Side-chain replacements in an antibody Fv against a DUF2249 protein

The target is a DUF2249 domain-containing protein from Gammaproteobacteria: MELDVSELEPCEPMMQIRAALEQLTVGESLVVYHRMEPVLLYPTLEQHGFSWRCETGVSHPVKLTIWRSA

The starting Fv, numbered sequentially along each chain, is: VH: EVQLVESGGGLIQPGGSLRLSCAASGFTLSDFPMSWVRQAPGKGLEWVSVILFGGITVYADSVKGRFTISRDNSKNTLYLQMSSLRAEDTAVYYCARIDDNHFAYWGQGTMVTVSS VL: DIQMTQSPFTLSASVGDRVTITCRASQSVRNYLNWYQQKPGKAPKLLIYAASTLHSGVPSRFSGSESGTDFTLTISSLQPEDFATYYCQQMYQLPLTFGQGTKVEIK

Modelled complex:
């Protein structure tokens, strides 16, 4: 499951990520292409049982991979 | 037009309680992280608290356990409940909207004075 | 916690001067560094975010740059309305922290 939120208005990236996470099943990953690292998302991810990995890249400033914790 | 208006400041004795309000207009408050930032007279800015998506709250160590950030979406209003107030809590308190990774909009501030 | 150290604390300048204010982070904040302007009795106002991106409506005489953990706010030609206090602020990790401020005063 992939999302590109790099060009969205403020608040739109978070809303789309939340919607995608609600549909995410165990064993799936959500890959988010973002303009910046969404550090204020991380407390919410941790409290709702998600794990994540953030990578920087040439084609996108940020690639964030999110999955349900075991 | 985005506007933030703080109210509820005043003079209070040490150990007292006070609730600050921040009325938001021009946007839906629950769509954004919201923060309180304070400034003691003649001093710099100090982050106090943030409320994030899902109602997750985070506090500076200096206020943890004494202050509570909350919101009422039906009134589009942010709150800061302050208790066990100390002299060092004397400050102008600003509410601010966070757009991605910056404080894009600020209220005018409300003054809280904690003095015997 | 990430400490933000600004210098100088106070700066005296004349209209037309080039003004440089520096901010050092105690550890990497990548480019998640913002600059704010505050005039007496007023709320802070966003100038620059992501180290170098001008906020909408901010005059082009303001610019920001970074080198490692050192960040610079530059005003290319100081105007009368630029006499104010300037704050840097990191948004890389909680708790969010500000520099102590730099007051730009008329010489």
């Amino acid at each position: 499951m992939e999302l590109d939120v790099s060009e969205l208005e403020p608040c739109e990236p978070m809303m789309q990520i939340r919607a995608a996470l609600e549909q995410l099943t165990v064993g799936e990953s959500l890959v988010v292409y973002h303009r910046m690292e969404p550090v204020l998302l991380y407390p919410t991810l941790e409290q709702h049982g998600f794990s994540w990995r953030c990578e920087t890249g040439v084609s996108h400033p940020v690639k964030l991979t999110i999955w349900r914790s075991a | 037009e985005v506007q933030l208006v703080e109210s509820g400041g005043g003079l209070i004795q040490p150990g007292g309680s006070l609730r600050l309000s921040c009325a938001a207009s021009g946007f839906t408050l629950s769509d954004f992280p919201m923060s309180w930032v304070r400034q003691a007279p003649g001093k710099g800015l100090e982050w106090v608290s943030v409320i994030l998506f899902g109602g997750i709250t985070v506090y500076a160590d200096s206020v943890k356990g004494r202050f509570t950030i909350s919101r009422d979406n039906s009134k589009n209003t942010l709150y800061l409940q302050m208790s066990s107030l100390r002299a060092e809590d004397t400050a102008v308190y600003y509410c601010a909207r966070i757009d991605d990774n910056h404080f894009a909009y600020w209220g005018q501030g409300t003054m809280v004075t904690v003095s015997s | 916690d990430i400490q933000m150290t600004q210098s100088p604390f106070t700066l005296s300048a004349s209209v037309g001067d080039r003004v440089t204010i520096t901010c050092r982070a105690s550890q990497s904040v990548r480019n998640y560094l913002n600059w704010y302007q505050q005039k007496p009795g007023k709320a802070p106002k966003l100038l620059i975010y992501a180290a170098s991106t001008l906020h909408s409506g901010v005059p082009s005489r303001f610019s920001g740059s970074e080198s490692g953990t050192d960040f610079t706010l530059t005003i290319s030609s100081l105007q009368p309305e630029d006499f104010a206090t300037y704050y840097c602020q990191q948004m890389y990790q909680l708790p969010l922290t500000f520099g102590q401020g730099t007051k730009v005063e008329i010489k």

None of these antibodies has been made or assayed, so every structure and binding outcome here is a prediction.

1. VH F32 rests against target P10 and C11. What does VH F32K do? The variant is predicted to bind worse than the starting design, and F32 stays. The model cannot place it reliably, so its contacts are unknown, but a charged lysine is probably a poor substitute for a ring on this nonpolar patch.

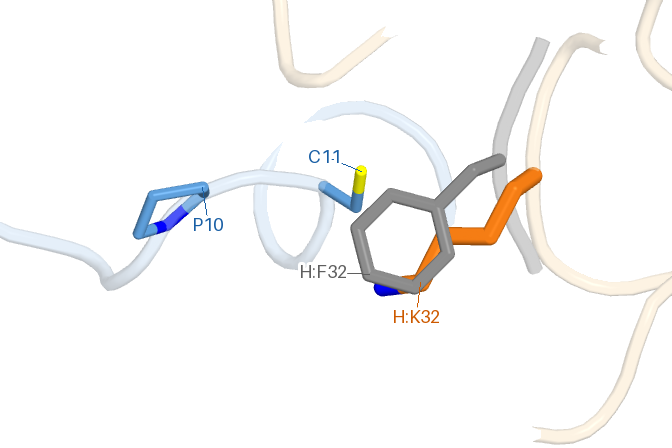
VH F32K beside target P10 and C11, with the old side chain in gray, the new one in orange and target residues in blue. The close-ups each come from a single predicted structure, whose polar contacts are dashed; the discussion ignores those that don't recur across predictions.

2. VH P33 touches target L40. How does VH P33I fare? By the model it is far more likely to bind, and it becomes the running best. I33 still meets L40, while VH F53 settles against target T44, and VH D100 gains contact with target P13 and a hydrogen bond to the C11 backbone. VH D99 leaves target P10. The larger, branched side chain may fit L40 better and help seat the neighboring loops.

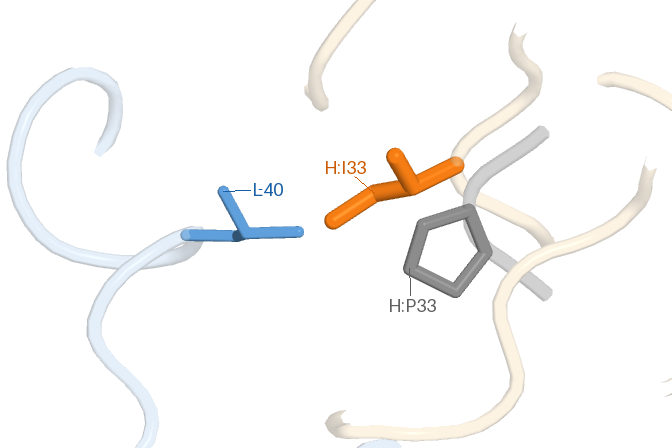
VH P33I beside target L40.

3. VH D100 hydrogen-bonds to the backbone of target C11 and M14 and lies against C11 and P13. What follows from VH D100Y? Predicted binding is far worse, so the aspartate remains. No dependable pose emerges. A small carboxylate is well suited to accepting bonds from backbone NH groups, a role a bulky ring probably cannot fill.

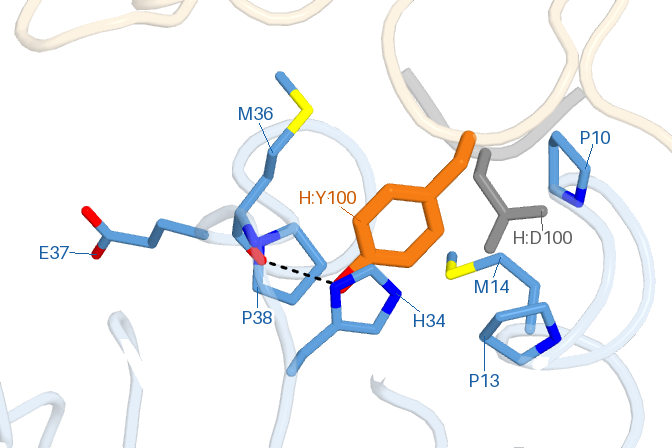
VH D100Y with target P10, P13, M14, H34 and M36.

4. VH D31 grazes target R18, and VH L52 sits on target L40 and P43. What is the effect of VH D31K/L52Q? The model finds the pair much less likely to bind, and neither is kept. The pose shifts, with K31 meeting target C11 and M15, and Q52 hydrogen-bonding to target T44 and the L40 backbone. The bonds from VH F53 to T44 and VH D100 to C11 disappear. Putting an amide on a nonpolar patch may be costly, though the replacements cannot be judged separately.

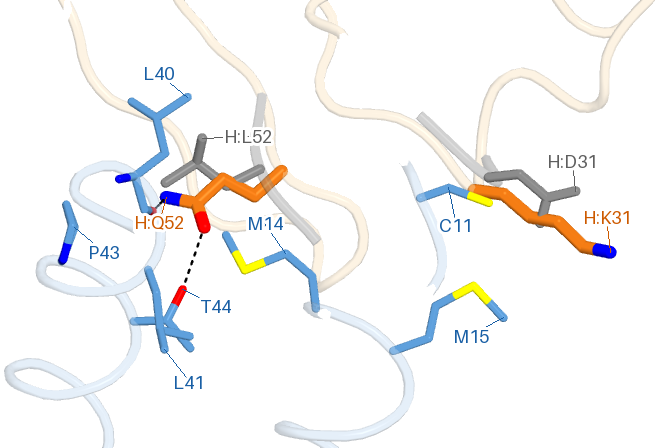
VH D31K/L52Q with target C11, M15, L40, P43 and T44, the old binder overlaid on the new pose.

5. VL R30 forms a salt bridge with target E37. What happens with VL R30A? It is predicted to bind far worse, and R30 stays. Alanine makes no lasting contact, and VH D100 loses its bond to target M14 while gaining a salt bridge with target R35. A positive charge near E37 appears to matter.

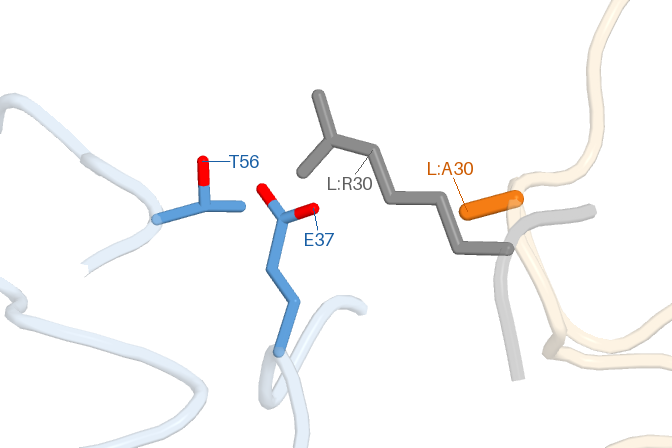
VL R30A with target E37 and T56.

6. VL Y92 only brushes target V39. How does VL Y92R compare? This variant is predicted to bind better and takes over as the running best. R92 merely skims target E37 and V39, so direct contacts do not explain the gain. Longer-range attraction to E37 is one possibility.

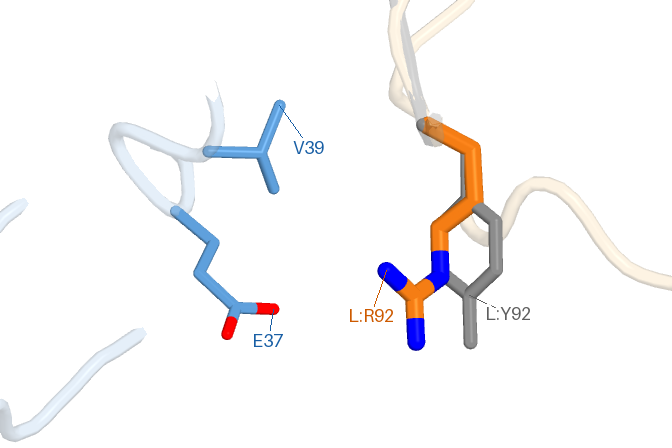
VL Y92R with target E37 and V39.

7. VH I33 lies against target L40. What does VH I33S bring? Binding becomes far less likely in the model, so isoleucine is retained. Serine has no steady hold on the target, and VH D100 loses its bonds to the target backbone. New salt bridges to target R35 and E37 do not compensate. Serine seems too small and polar to cover L40.

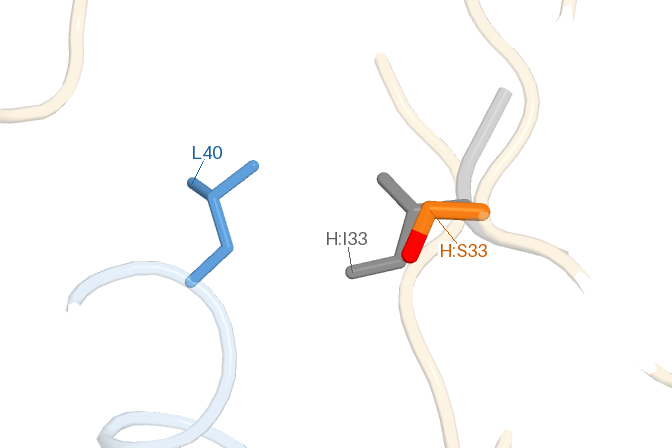
VH I33S beside target L40.

8. VH I56 spans target P43, T44 and Q47. VL Y32 covers target M36 and E37, hydrogen-bonding to the backbone and side chain of E37. What comes of VH I56W/VL Y32P? The prediction is much worse binding, and both are dropped. W56 reaches only Q47, and P32 hardly meets M36 or E37. Tryptophan may fit the target helix poorly, and proline cannot donate a hydrogen bond; either could be responsible.

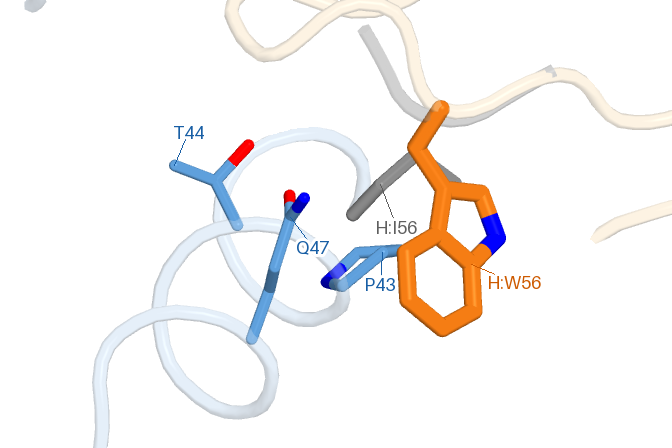
VH I56W with target P43, T44 and Q47.

9. VH N101 touches target M36 and hydrogen-bonds to the E37 backbone. How does VH N101H perform? It is less likely to bind, by the model, and is set aside. Histidine preserves those contacts and adds target P38, but VL Y32 loses its bond to the E37 side chain. The larger ring may crowd this shared site.

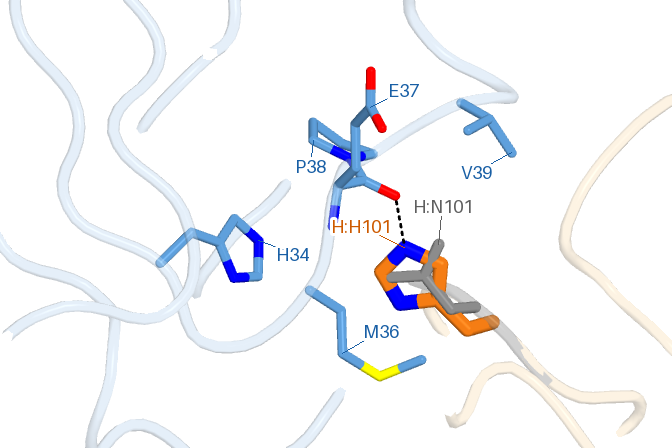
VH N101H with target M36, E37 and P38.

10. VH I33 contacts target L40, while VL R92 skims target E37 and V39. What about VH I33L/VL R92E? Together they are predicted to bind worse, leaving the running best unchanged. L33 still meets L40, and E92 brushes only V39. Bonds from VH D100 to target M14 and from VH N101 to E37 are lost. Repulsion from E37 and leucine's different shape are both plausible causes.

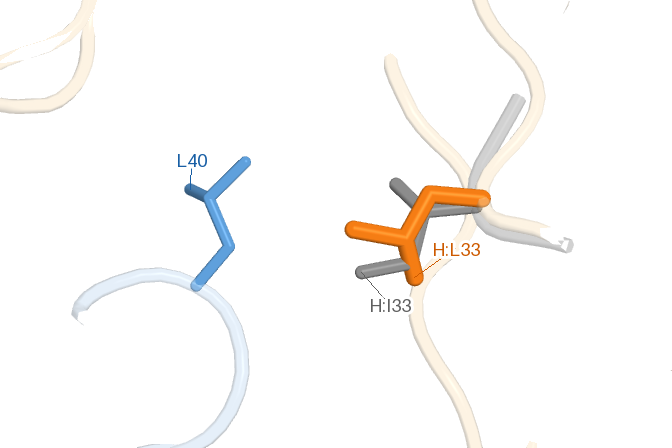
VH I33L beside target L40.

11. VH N101 and VL Y32 both touch target M36 and bond to the E37 backbone, and Y32 also bonds to the E37 side chain. What results from VH N101S/VL Y32N? The model rates this variant more likely to bind, and it becomes the running best. Both new residues meet M36, but only N32 holds the E37 backbone. VL N31 gains a hydrogen bond to the target R35 backbone, and VL R92 forms a salt bridge with E37. Smaller polar side chains may let this target loop settle closer, although neither replacement can be credited alone.

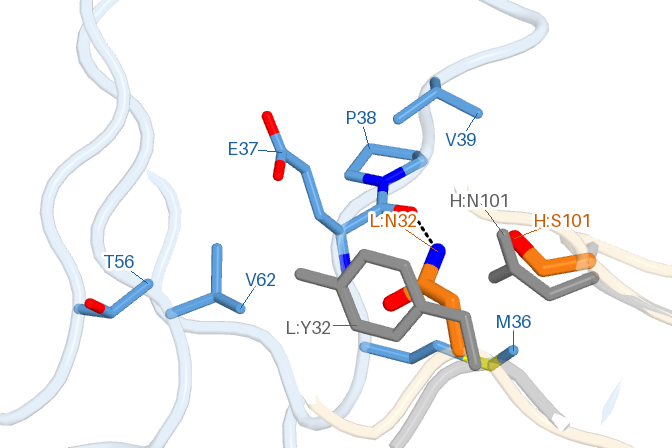
VH N101S/VL Y32N with target M36, E37, P38 and V39.

12. VL R30 pairs with target E37 and touches T56, while VL N31 bonds to the target R35 backbone. Where does VL R30Y/N31I lead? Predicted binding is worse, so both original residues stay. Y30 lies against target T56 and P61 and bonds to the P61 backbone, while I31 only grazes target R35, M36 and P61. These contacts apparently do not repay the lost salt bridge and hydrogen bond.

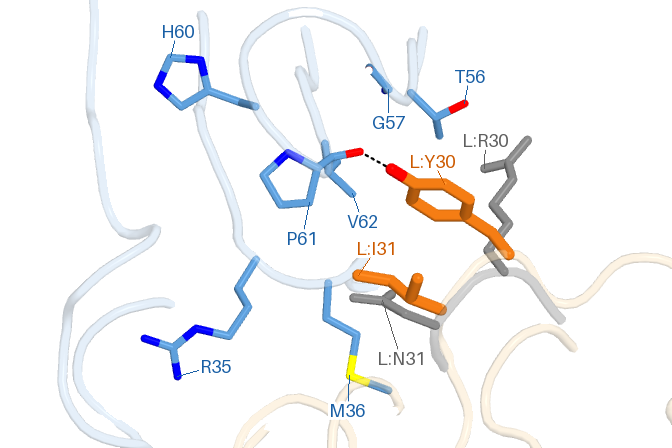
VL R30Y/N31I with target R35, M36, T56 and P61.

13. VH R97 lightly touches target C11, and VH D100 holds the backbone of target C11 and M14 beside P13. What does VH R97P/D100W do? By the model, it is far less likely to bind, and it is discarded. P97 has no stable contact. W100 nestles among target M14, I17, V32, H34, M36 and P38 and bonds to the M36 backbone, but VH L52 and I98 leave target L40. The ring may displace the antibody, or proline may distort the loop.

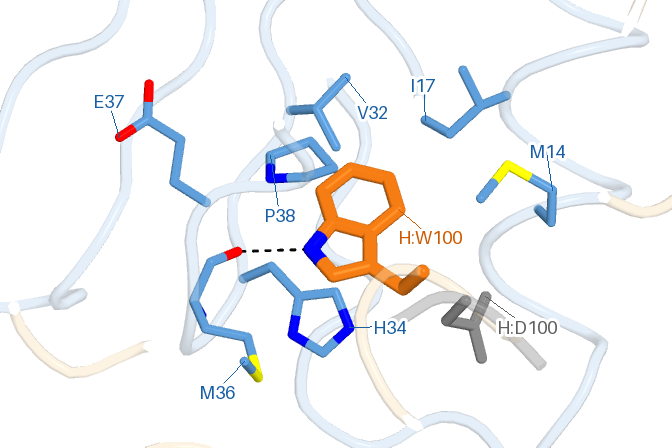
VH D100W with target M14, I17, V32, H34, M36 and P38.

14. VH I33 meets target L40. VH F53 lies across target M14, R18 and T44, with its own backbone bonded to T44. How does VH I33E/F53M turn out? It is predicted to bind much worse and is not carried forward. E33 remains against L40, while M53 keeps M14 and R18 but loses T44. Burying a charge against leucine is probably costly, and the loss of T44 may contribute.

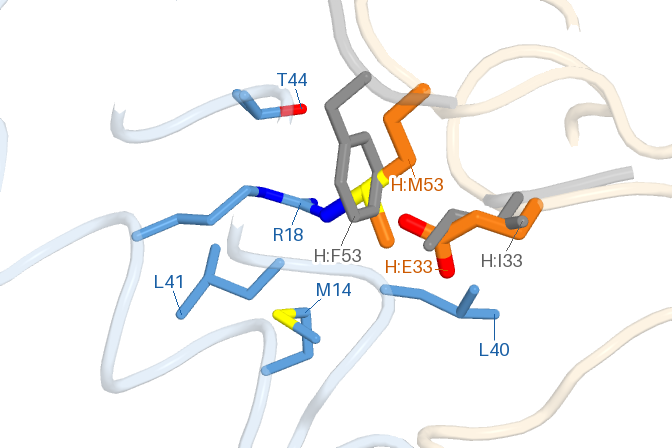
VH I33E/F53M with target M14, R18, L40 and T44.

15. VH G54 makes glancing contact with target Q47 and H48. What changes with VH G54N? The model predicts worse binding, so glycine stays. N54 touches target T44 and hydrogen-bonds to Q47, and the VH D31 backbone gains a bond to target R18. However, the VH F53 backbone loses its bond to T44. Glycine may allow the turn that positions that bond.

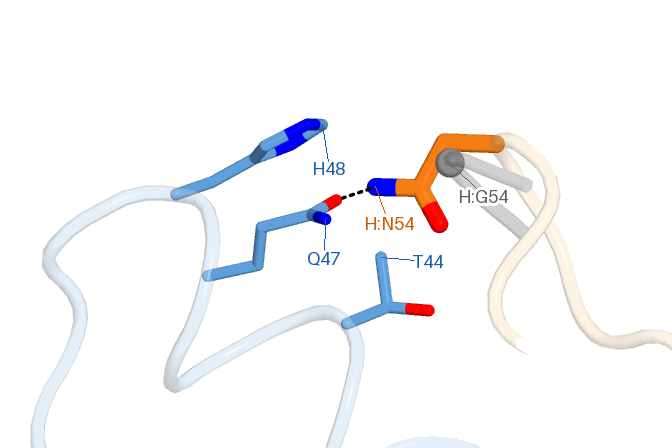
VH G54N with target T44, Q47 and H48.

The best design overall is variant 11, carrying VH P33I/N101S and VL Y32N/Y92R. It has a confidently modelled interface and is predicted to bind far better than the starting design.

Its sequence is: VH: EVQLVESGGGLIQPGGSLRLSCAASGFTLSDFIMSWVRQAPGKGLEWVSVILFGGITVYADSVKGRFTISRDNSKNTLYLQMSSLRAEDTAVYYCARIDDSHFAYWGQGTMVTVSS VL: DIQMTQSPFTLSASVGDRVTITCRASQSVRNNLNWYQQKPGKAPKLLIYAASTLHSGVPSRFSGSESGTDFTLTISSLQPEDFATYYCQQMRQLPLTFGQGTKVEIK

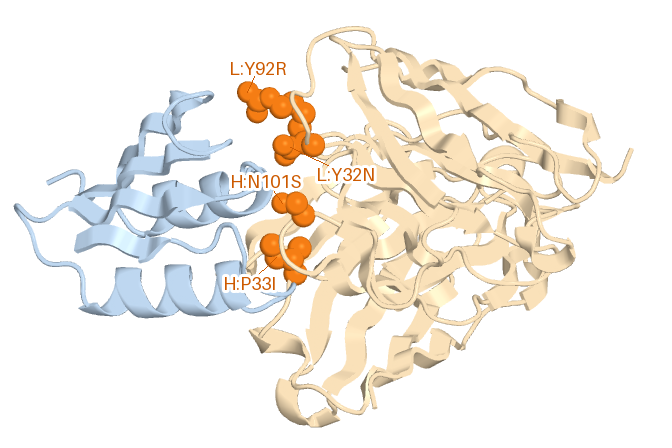
The final complex, with the target in pale blue, the binder in pale orange and side chains that differ from the start as orange spheres.

Against this target, the predictions favor a nonpolar cover over target L40, with isoleucine at VH 33 alongside VH L52, VH I98 and VL M91 and L94. On the helix around target T44, they favor keeping aromatic VH F53, flexible G54 and aliphatic I56. Near target C11 and M14, they favor a ring at VH 32 and a small hydrogen-bond acceptor, aspartate, at VH 100.

Along target R35 to E37, the preferred arrangement is arginine at VL 30 and 92, with compact polar residues at VL 31, VL 32 and VH 101. The predictions argue against polar or charged side chains facing L40, bulky rings at VH 100 or 101, and removing positive charge near E37. They also discourage adding contacts at the expense of the backbone hydrogen bonds involving VH F53 and D100.